Designing a minibinder against PTS sugar transporter subunit IIA

A histidine in a methionine-rich loop is the landmark of this site, which otherwise offers mostly nonpolar side chains and a few charges. The target is PTS sugar transporter subunit IIA from Lactobacillales, and the binder has 82 residues.

Target sequence, possibly one domain of the protein: MNLKQAFIENDSIRLGLSADTWQEAVQLAVQPLIDSGAVTSAYYDAIIASTEKYGPYYVLMPGMAMPHAEEGRGVTRNAFALVTLTKAVTFSAGKEVSFLLTLAATDPSIHTTVAIP

Starting binder: MSEEEIEKKEKLIRWAIKIIQVIAEELAEELLEDEDDDDEEINKILIKLLEILIEVLEKQGTDKEFIKKMKKKLKKAKKKFQ

Structure prediction before any mutation:
Amino acid sequence: MNLKQAFIENDSIRLGLSADTWQEAVQLAVQPLIDSGAVTSAYYDAIIASTEKYGPYYVLMPGMAMPHAEEGRGVTRNAFALVTLTKAVTFSAGKEVSFLLTLAATDPSIHTTVAIP
Amino acid sequence: MSEEEIEKKEKLIRWAIKIIQVIAEELAEELLEDEDDDDEEINKILIKLLEILIEVLEKQGTDKEFIKKMKKKLKKAKKKFQ
């Protein structure tokens, strides 16, 4: 898949957005996938619920989060979205995030394919 | 944090790094292809994205040869589009 075409057709890369809370940051990160039909709002709800239950487990390295739910609830097809924030947003334990890679997979037991190809 | 939870987090980090590496490499290949739609604004956004991905990987401090390769490709892409 051509990344230029994917950006145009799906608007899946959004740079320089703003959020005041971690919930807003996660909403912004999932929204491109909701807009394209790759996930439903149930996926956002699942990510929020998992974050409230387990903490922000998907803040994997300084400045970077990979929002996802352990189950593929609300996922229609494999996809990703990339969002950056102009100002880092603080998640719990003082973890600051300004880069969010949202991943959606229909079969989360096997991973790791970048949705673009 | 239990041993099981630590192992899950380590797997997730490895998975994220691998995904970012794949995205960065594919992005660099797209930018350096001779194909030409020449949408200058989209290419500038993608160059910025590639730069961010390389910075994230560099903070992890792993696979220095891959990072060196990607930085070289980034420089080439910047030259191609400005």

All structures and changes in binding described here are computed, and none is measured in a laboratory.

The binder starts with two helices against the target. On the first, L12 and I13 meet target L60, W15 and I19 meet target L103, and L27 and E30 meet target L3. The second runs past target K4, F7, L15, F99 and M61. Every swap is in the binder, and each mutant is built on and compared with the working design, the best so far.

Mutant 1. What do W15T, E26I and N43Y do together? Prediction: a loss of binding, so the working design stays. Binder W15 originally rests against target M66, L103, H111 and T112, E26 grazes target L3, and N43 hydrogen-bonds to target K4. The mutant cannot be placed reliably on the target, so its contacts are unknown and no single swap can be blamed.

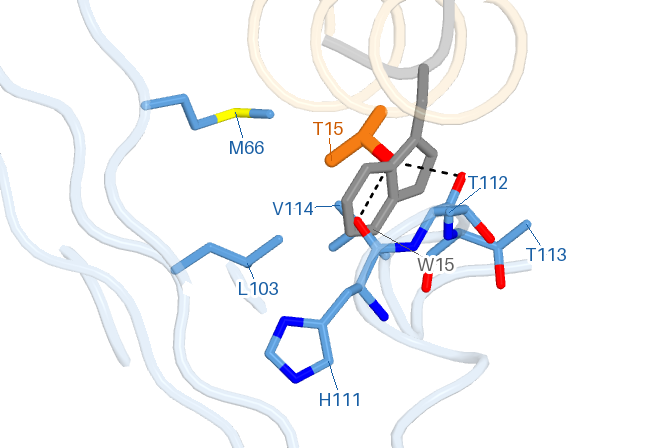
W15T near target M66, L103, H111 and T112, with the old side chain gray, the new one orange and target residues blue. Throughout, dashed lines are the polar contacts of just the one model drawn; the description keeps to bonds found in a majority of the models.

Mutant 2. How does I20L fare? Prediction: little change, and the swap is not kept. Binder I20 only brushes target M64, whereas leucine settles against both M64 and F99. Elsewhere, binder L49 gains target L15 while W15 loses target H111. A closer local fit need not improve the interface as a whole.

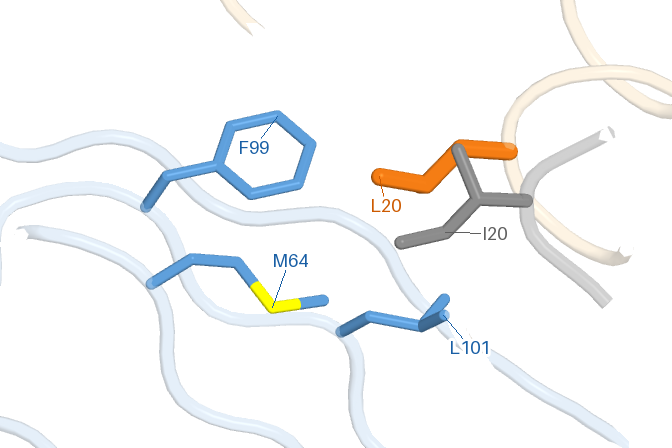
I20L beside target M64, F99 and L101.

Mutant 3. What follows from K8Y, E35Y and L46F? Prediction: the set is harmless but brings no gain, and is left behind. Binder Y8 skims target H68 and Y35 hydrogen-bonds to target N2, both from positions that had no steady partner. F46 adds target L3, F7 and I13 to leucine's contact with K4, and binder D38 forms a salt bridge with that lysine. The contacts do not explain why these additions bring no benefit.

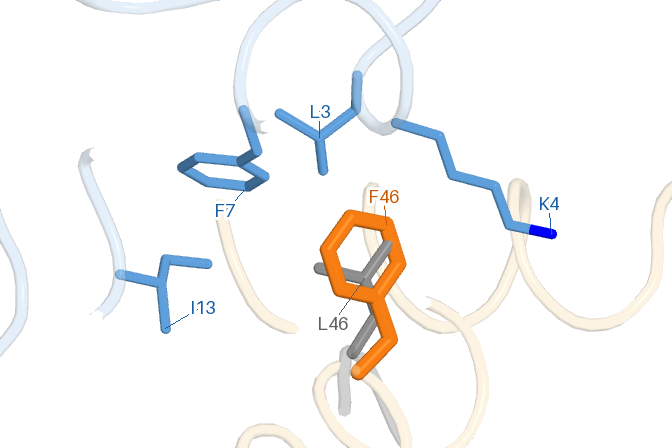
L46F among target L3, K4, F7 and I13.

Mutant 4. What about W15T with E26V and Q60D? Prediction: binding stays about level, and nothing is carried forward. Binder T15 gives up tryptophan's broad contact and only skirts target H111 to V114. V26 lightly touches target M1 and L3, D60 loosens the contact with target M61, and binder I23 gains target F80. Since W15T is tolerated here, the loss in mutant 1 probably involves its companion swaps.

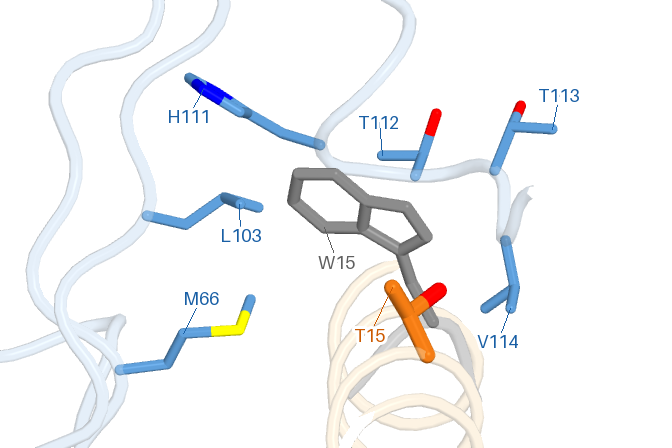
W15T with target M66, L103 and H111 to V114.

Mutant 5. How do L12E, I19A and L27R affect the design? Prediction: they impair binding and are dropped. The original side chains lie against target L60, L103 and L3, respectively, and the mutant has no dependable bound arrangement. Charging two nonpolar contacts and shrinking a third plausibly spoils the first helix's binding face, though the effects cannot be separated.

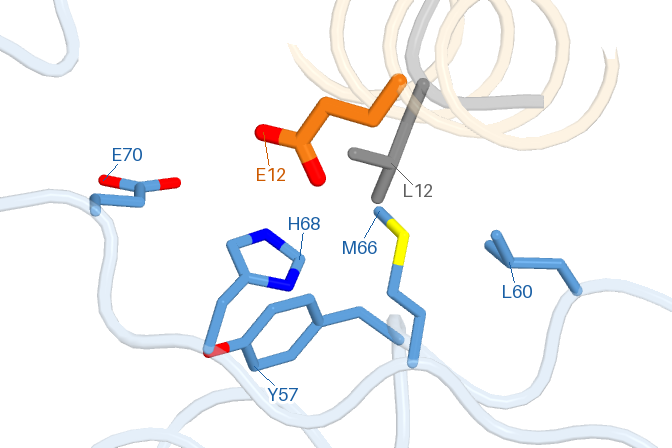
L12E laid onto the earlier design's pose, near target Y57, L60, M66, H68 and E70.

Mutant 6. What happens with L46A? Prediction: neither gain nor loss, so leucine stays. Alanine still touches target K4. Binder I42 and I45 lose target F7 and W15 loses target M66, but binder L27 picks up F7 and E30 engages K4. These new contacts may compensate for those lost.

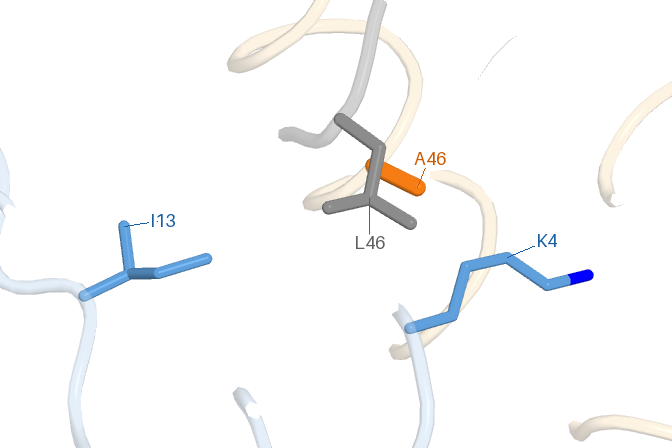
L46A next to target K4 and I13.

Mutant 7. Where do E26D, E30K and I42N lead? Prediction: the mutant binds more weakly and is set aside. Beforehand, binder E26 grazes target L3, E30 lies against target N2 and L3, and I42 covers target F7 and I8. Afterwards, the binder's placement is uncertain. A positive charge near target K4 or the loss of a nonpolar side chain at 42 could each contribute.

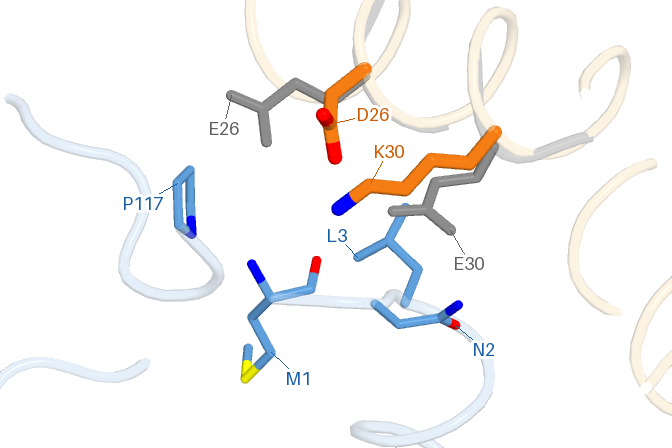
E30K and E26D laid onto the earlier design's pose, with target M1, N2, L3 and P117.

Mutant 8. Does E35G change anything? Prediction: binding is much the same, and the swap is not adopted. Neither glutamate nor glycine at this binder loop position holds a steady contact with the target, which probably accounts for the tolerance. Binder I23 gains target F80 and E30 gains target K4, without evident benefit.

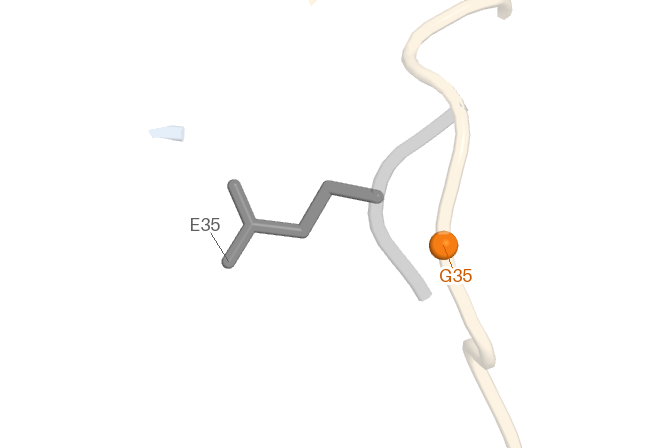
E35G, with no target residue close enough to be drawn.

Mutant 9. What is the effect of W15Y? Prediction: the mutant binds more tightly and becomes the working design. Tyrosine keeps target L103 and trades M66, H111 and T112 for I110, T113 and V114. Further along the helix, binder I23 meets target F80, E26 closes on target L3, and E30 gains a backbone hydrogen bond with target K4. The smaller ring may let the helix seat differently, but some of these contacts also appear in neutral mutants, so they do not fully explain the gain.

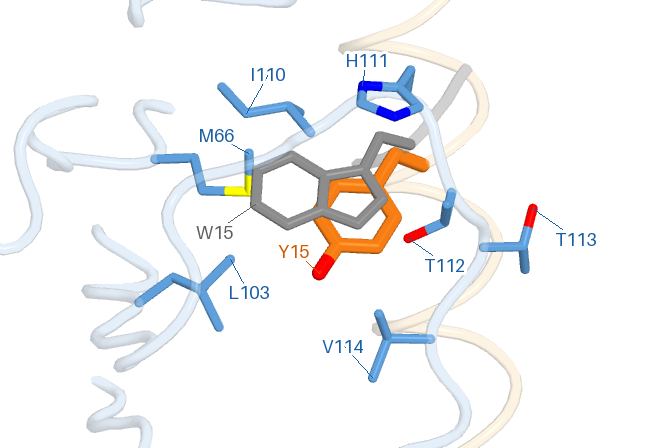
W15Y among target M66, L103 and I110 to V114.

Mutant 10. How does the design respond to I52E? Prediction: the swap is harmless, with no advantage to carry forward. Binder I52 leans on target F99, while glutamate instead contacts target T84 and hydrogen-bonds to it. Binder I17 and V56 gain target M61 and M64, respectively, as Y15, E26 and E30 each lose a contact. A polar partner may offset the lost nonpolar packing.

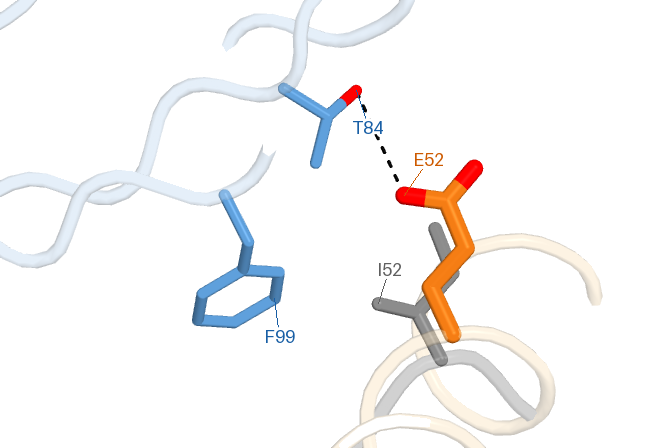
I52E with target T84 and F99.

Mutant 11. What comes of I20L, L53T and K59Y? Prediction: a large gain in binding, and all three enter the working design. Binder L20 nestles against target M64 and M66, where isoleucine only brushed M64 and L101. T53 gives up leucine's contact with target F99, and Y59 lies across target L60, M61 and P62, where lysine had no steady partner. The pose shifts: binder M1, E5 and K8 reach target Y54, binder L12 and I13 leave target L60, and binder K9 escapes the like charge of target K95. Leucine and an aromatic ring plausibly suit this greasy loop, but no swap can take sole credit, and I20L alone was neutral earlier.

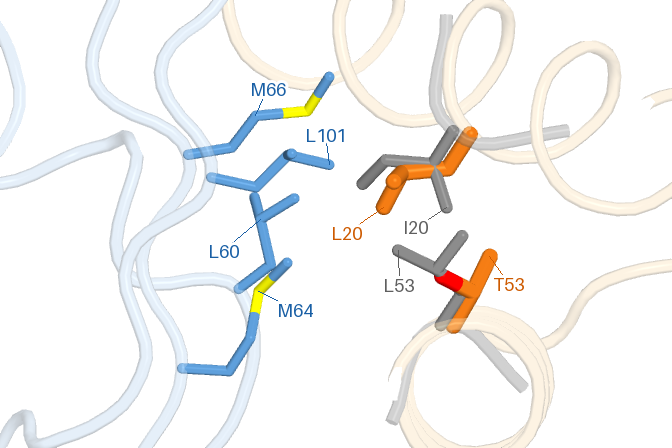
I20L and L53T, with the old binder laid onto the new pose, near target L60, M64, M66 and L101.

Mutant 12. What do E26Q, D39N and Q60M bring? Prediction: no appreciable change, so the working design stands. Binder Q26 keeps target L3 and adds a hydrogen bond to the backbone of target M1. Binder M60 replaces a hydrogen bond to the backbone of target L60 with packing, and position 39 still just reaches target I8. These exchanges may simply balance.

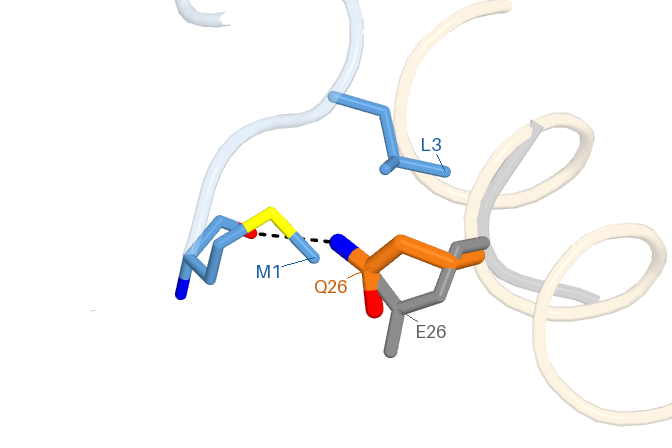
E26Q beside target M1 and L3.

Mutant 13. How does Y15G turn out? Prediction: it is harmless, though tyrosine is retained. The ring's packing against target L103 and I110 gives way to glancing contacts with I110, H111 and V114. Binder I19 gains target I110 and may partly fill in. In this pose, position 15 appears not to need a large side chain.

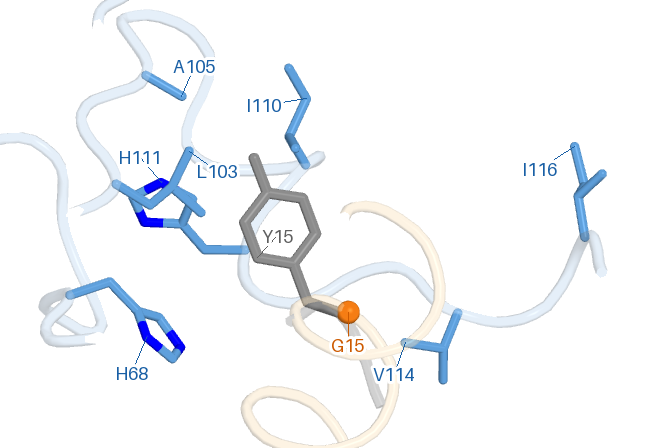
Y15G near target L103, I110, H111 and V114.

Mutant 14. What does L27K do? Prediction: the mutant binds far worse and is discarded. Binder L27 sits against target L3, and with lysine there no reliable complex emerges. This lone swap isolates the position. The likely cause is a charged group forced into a leucine-to-leucine contact, which also fits the predicted loss in mutant 5, where L27R was present.

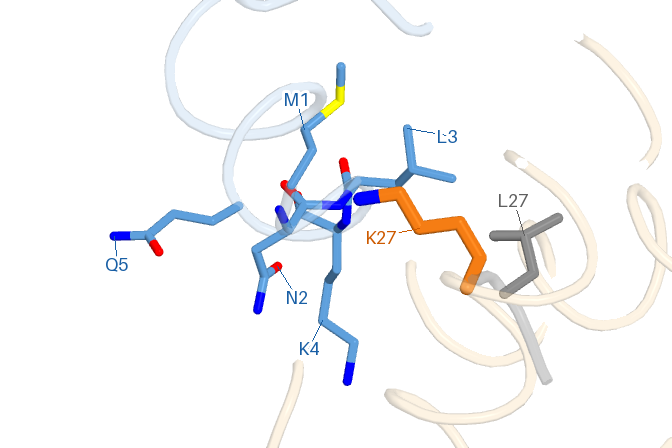
L27K laid onto the earlier design's pose, beside target M1 to Q5.

Mutant 15. How do E5D, L20F and E26D fare as a set? Prediction: they are harmful to binding and are not kept. Binder D5 retains target Y54 and adds a salt bridge to target K53, while F20 adds target L60 to M64 and M66. Binder K9 and Q60 also gain contacts, but the shorter D26 nearly loses target L3. That loosening, or crowding by phenylalanine, might matter, though the contacts give no clear explanation.

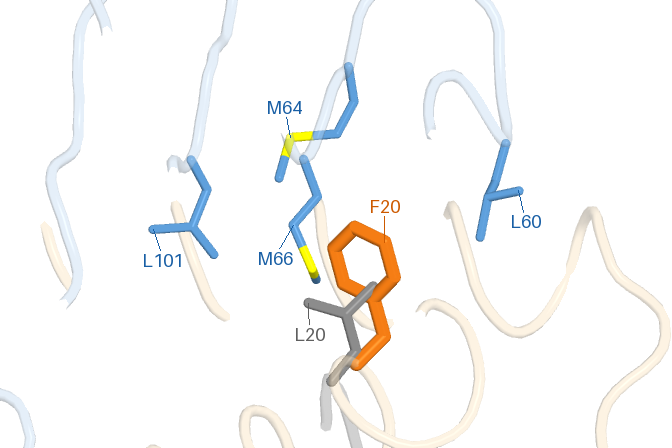
L20F among target L60, M64, M66 and L101.

Mutant 16. What is the result of E30A? Prediction: binding holds about steady, and glutamate remains. Binder E30 lies against target N2 and L3 and hydrogen-bonds to the backbone of L3 and K4, whereas alanine merely brushes N2 and K4. Such bonds may be worth little because water can satisfy the same groups.

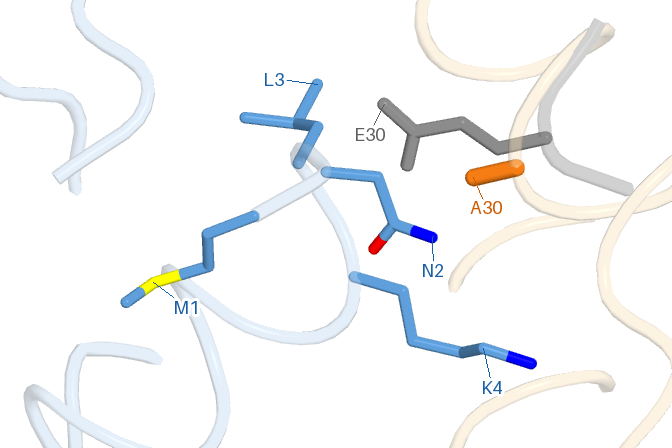
E30A near target M1, N2, L3 and K4.

Mutant 17. What happens with L12G, D39L and L46N? Prediction: a large loss of binding, and the swaps are rejected. In the working design, binder L12 sits among target Y54, Y57, E70 and I110, with a backbone hydrogen bond to the loop histidine, target H68. Binder L46 meets target K4 and F7, and D39 grazes target I8. The mutant has no trustworthy placement. Glycine could empty a well-filled site and loosen the helix, and asparagine is a poor match for F7, but neither effect is isolated.

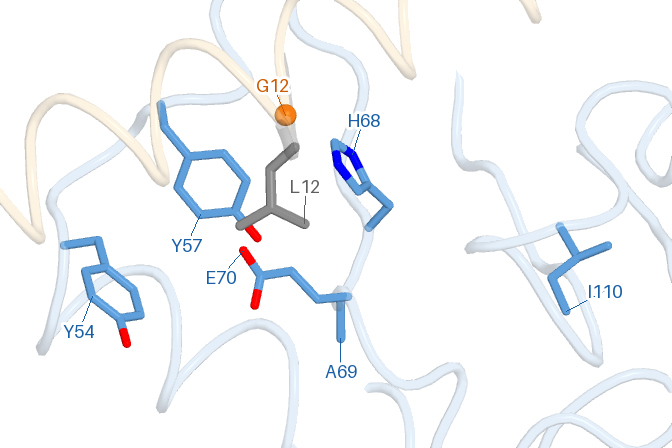
L12G with target Y54, Y57, H68, E70 and I110.

Mutant 18. Does K9I make a difference? Prediction: essentially none, so lysine stays. Binder K9 lies along target Y54 and Y57, while isoleucine keeps only Y54. Binder M1 also leaves Y54, and V22 gains target I116. The position seems to need neither lysine's charge nor its full reach.

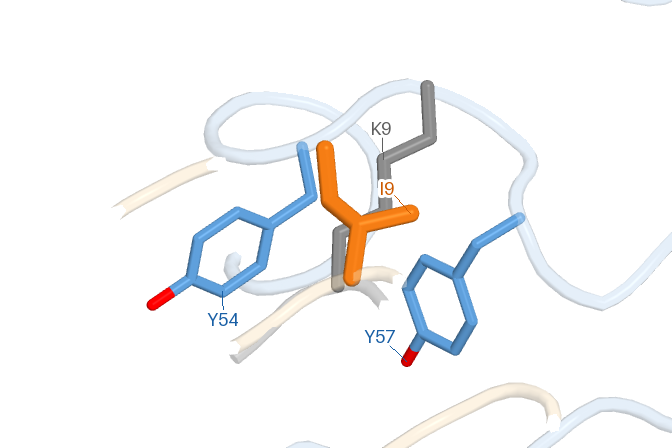
K9I beside target Y54 and Y57.

Mutant 19. What follows from K8R, Y15F and I23N? Prediction: the mutant binds about as well as the working design and does not replace it. Binder R8 keeps target Y54 but loses the salt bridge to target E70 and approaches the like charge of target K53. F15 keeps target L103 and trades I110 for A105 and P108, while N23 still meets target F80. Binder L49 gains target L101 as L20 loses target M64, so the changes may offset one another.

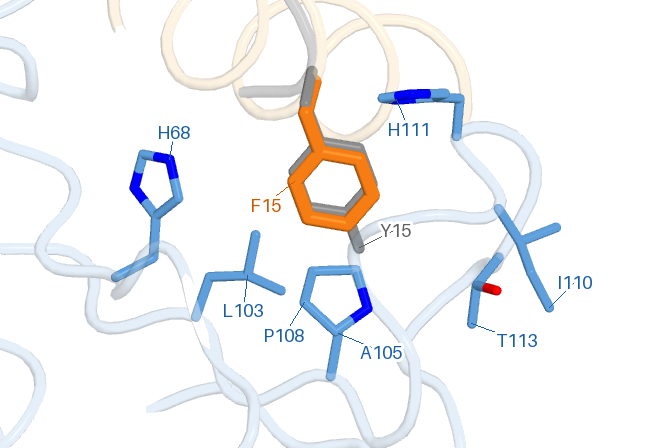
Y15F near target L103, A105, P108 and I110.

The best design overall is mutant 11, which carries W15Y, I20L, L53T and K59Y. It is predicted to bind far better than the start, and its interface is modelled with confidence.

Final binder: MSEEEIEKKEKLIRYAIKILQVIAEELAEELLEDEDDDDEEINKILIKLLEITIEVLEYQGTDKEFIKKMKKKLKKAKKKFQ

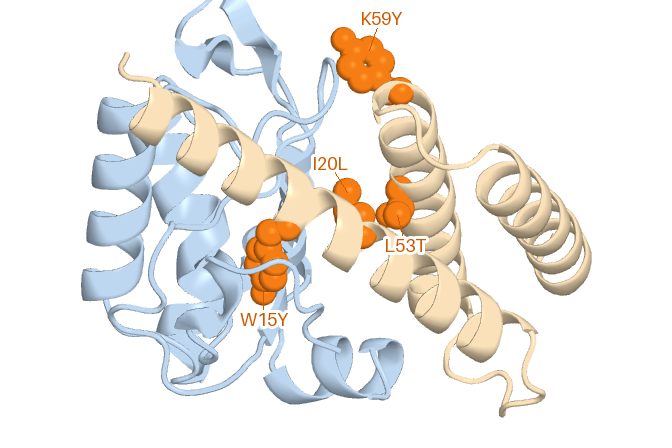
The whole final complex, with the target pale blue, the binder pale orange and side chains that differ from the start as orange spheres.

The predictions favor a largely nonpolar face spread over two helices. The clearest requirement is at binder position 27, where leucine meets target L3. Leucine at 12, among target Y54, Y57 and I110, and isoleucine at 19, against target M66, F80, L103 and I116, also look important, as does isoleucine at 42 beside target I8, though these are changed only in combinations. Along target L60 to M66, the favored arrangement is leucine at binder 20 and tyrosine at 59, together with threonine at 53.

Other binder positions are more forgiving. Tyrosine at 15 is predicted to bind better than tryptophan in the starting design, yet glycine serves about as well as tyrosine after the pose shifts. Positions 9, 30, 35, 46 and 52 each tolerate the single swap tried there, and extra hydrogen bonds or salt bridges bring no dependable gain. Above all, the predictions argue against a positive charge at 27, and against combinations that shrink or charge the nonpolar side chains at 12 and 19.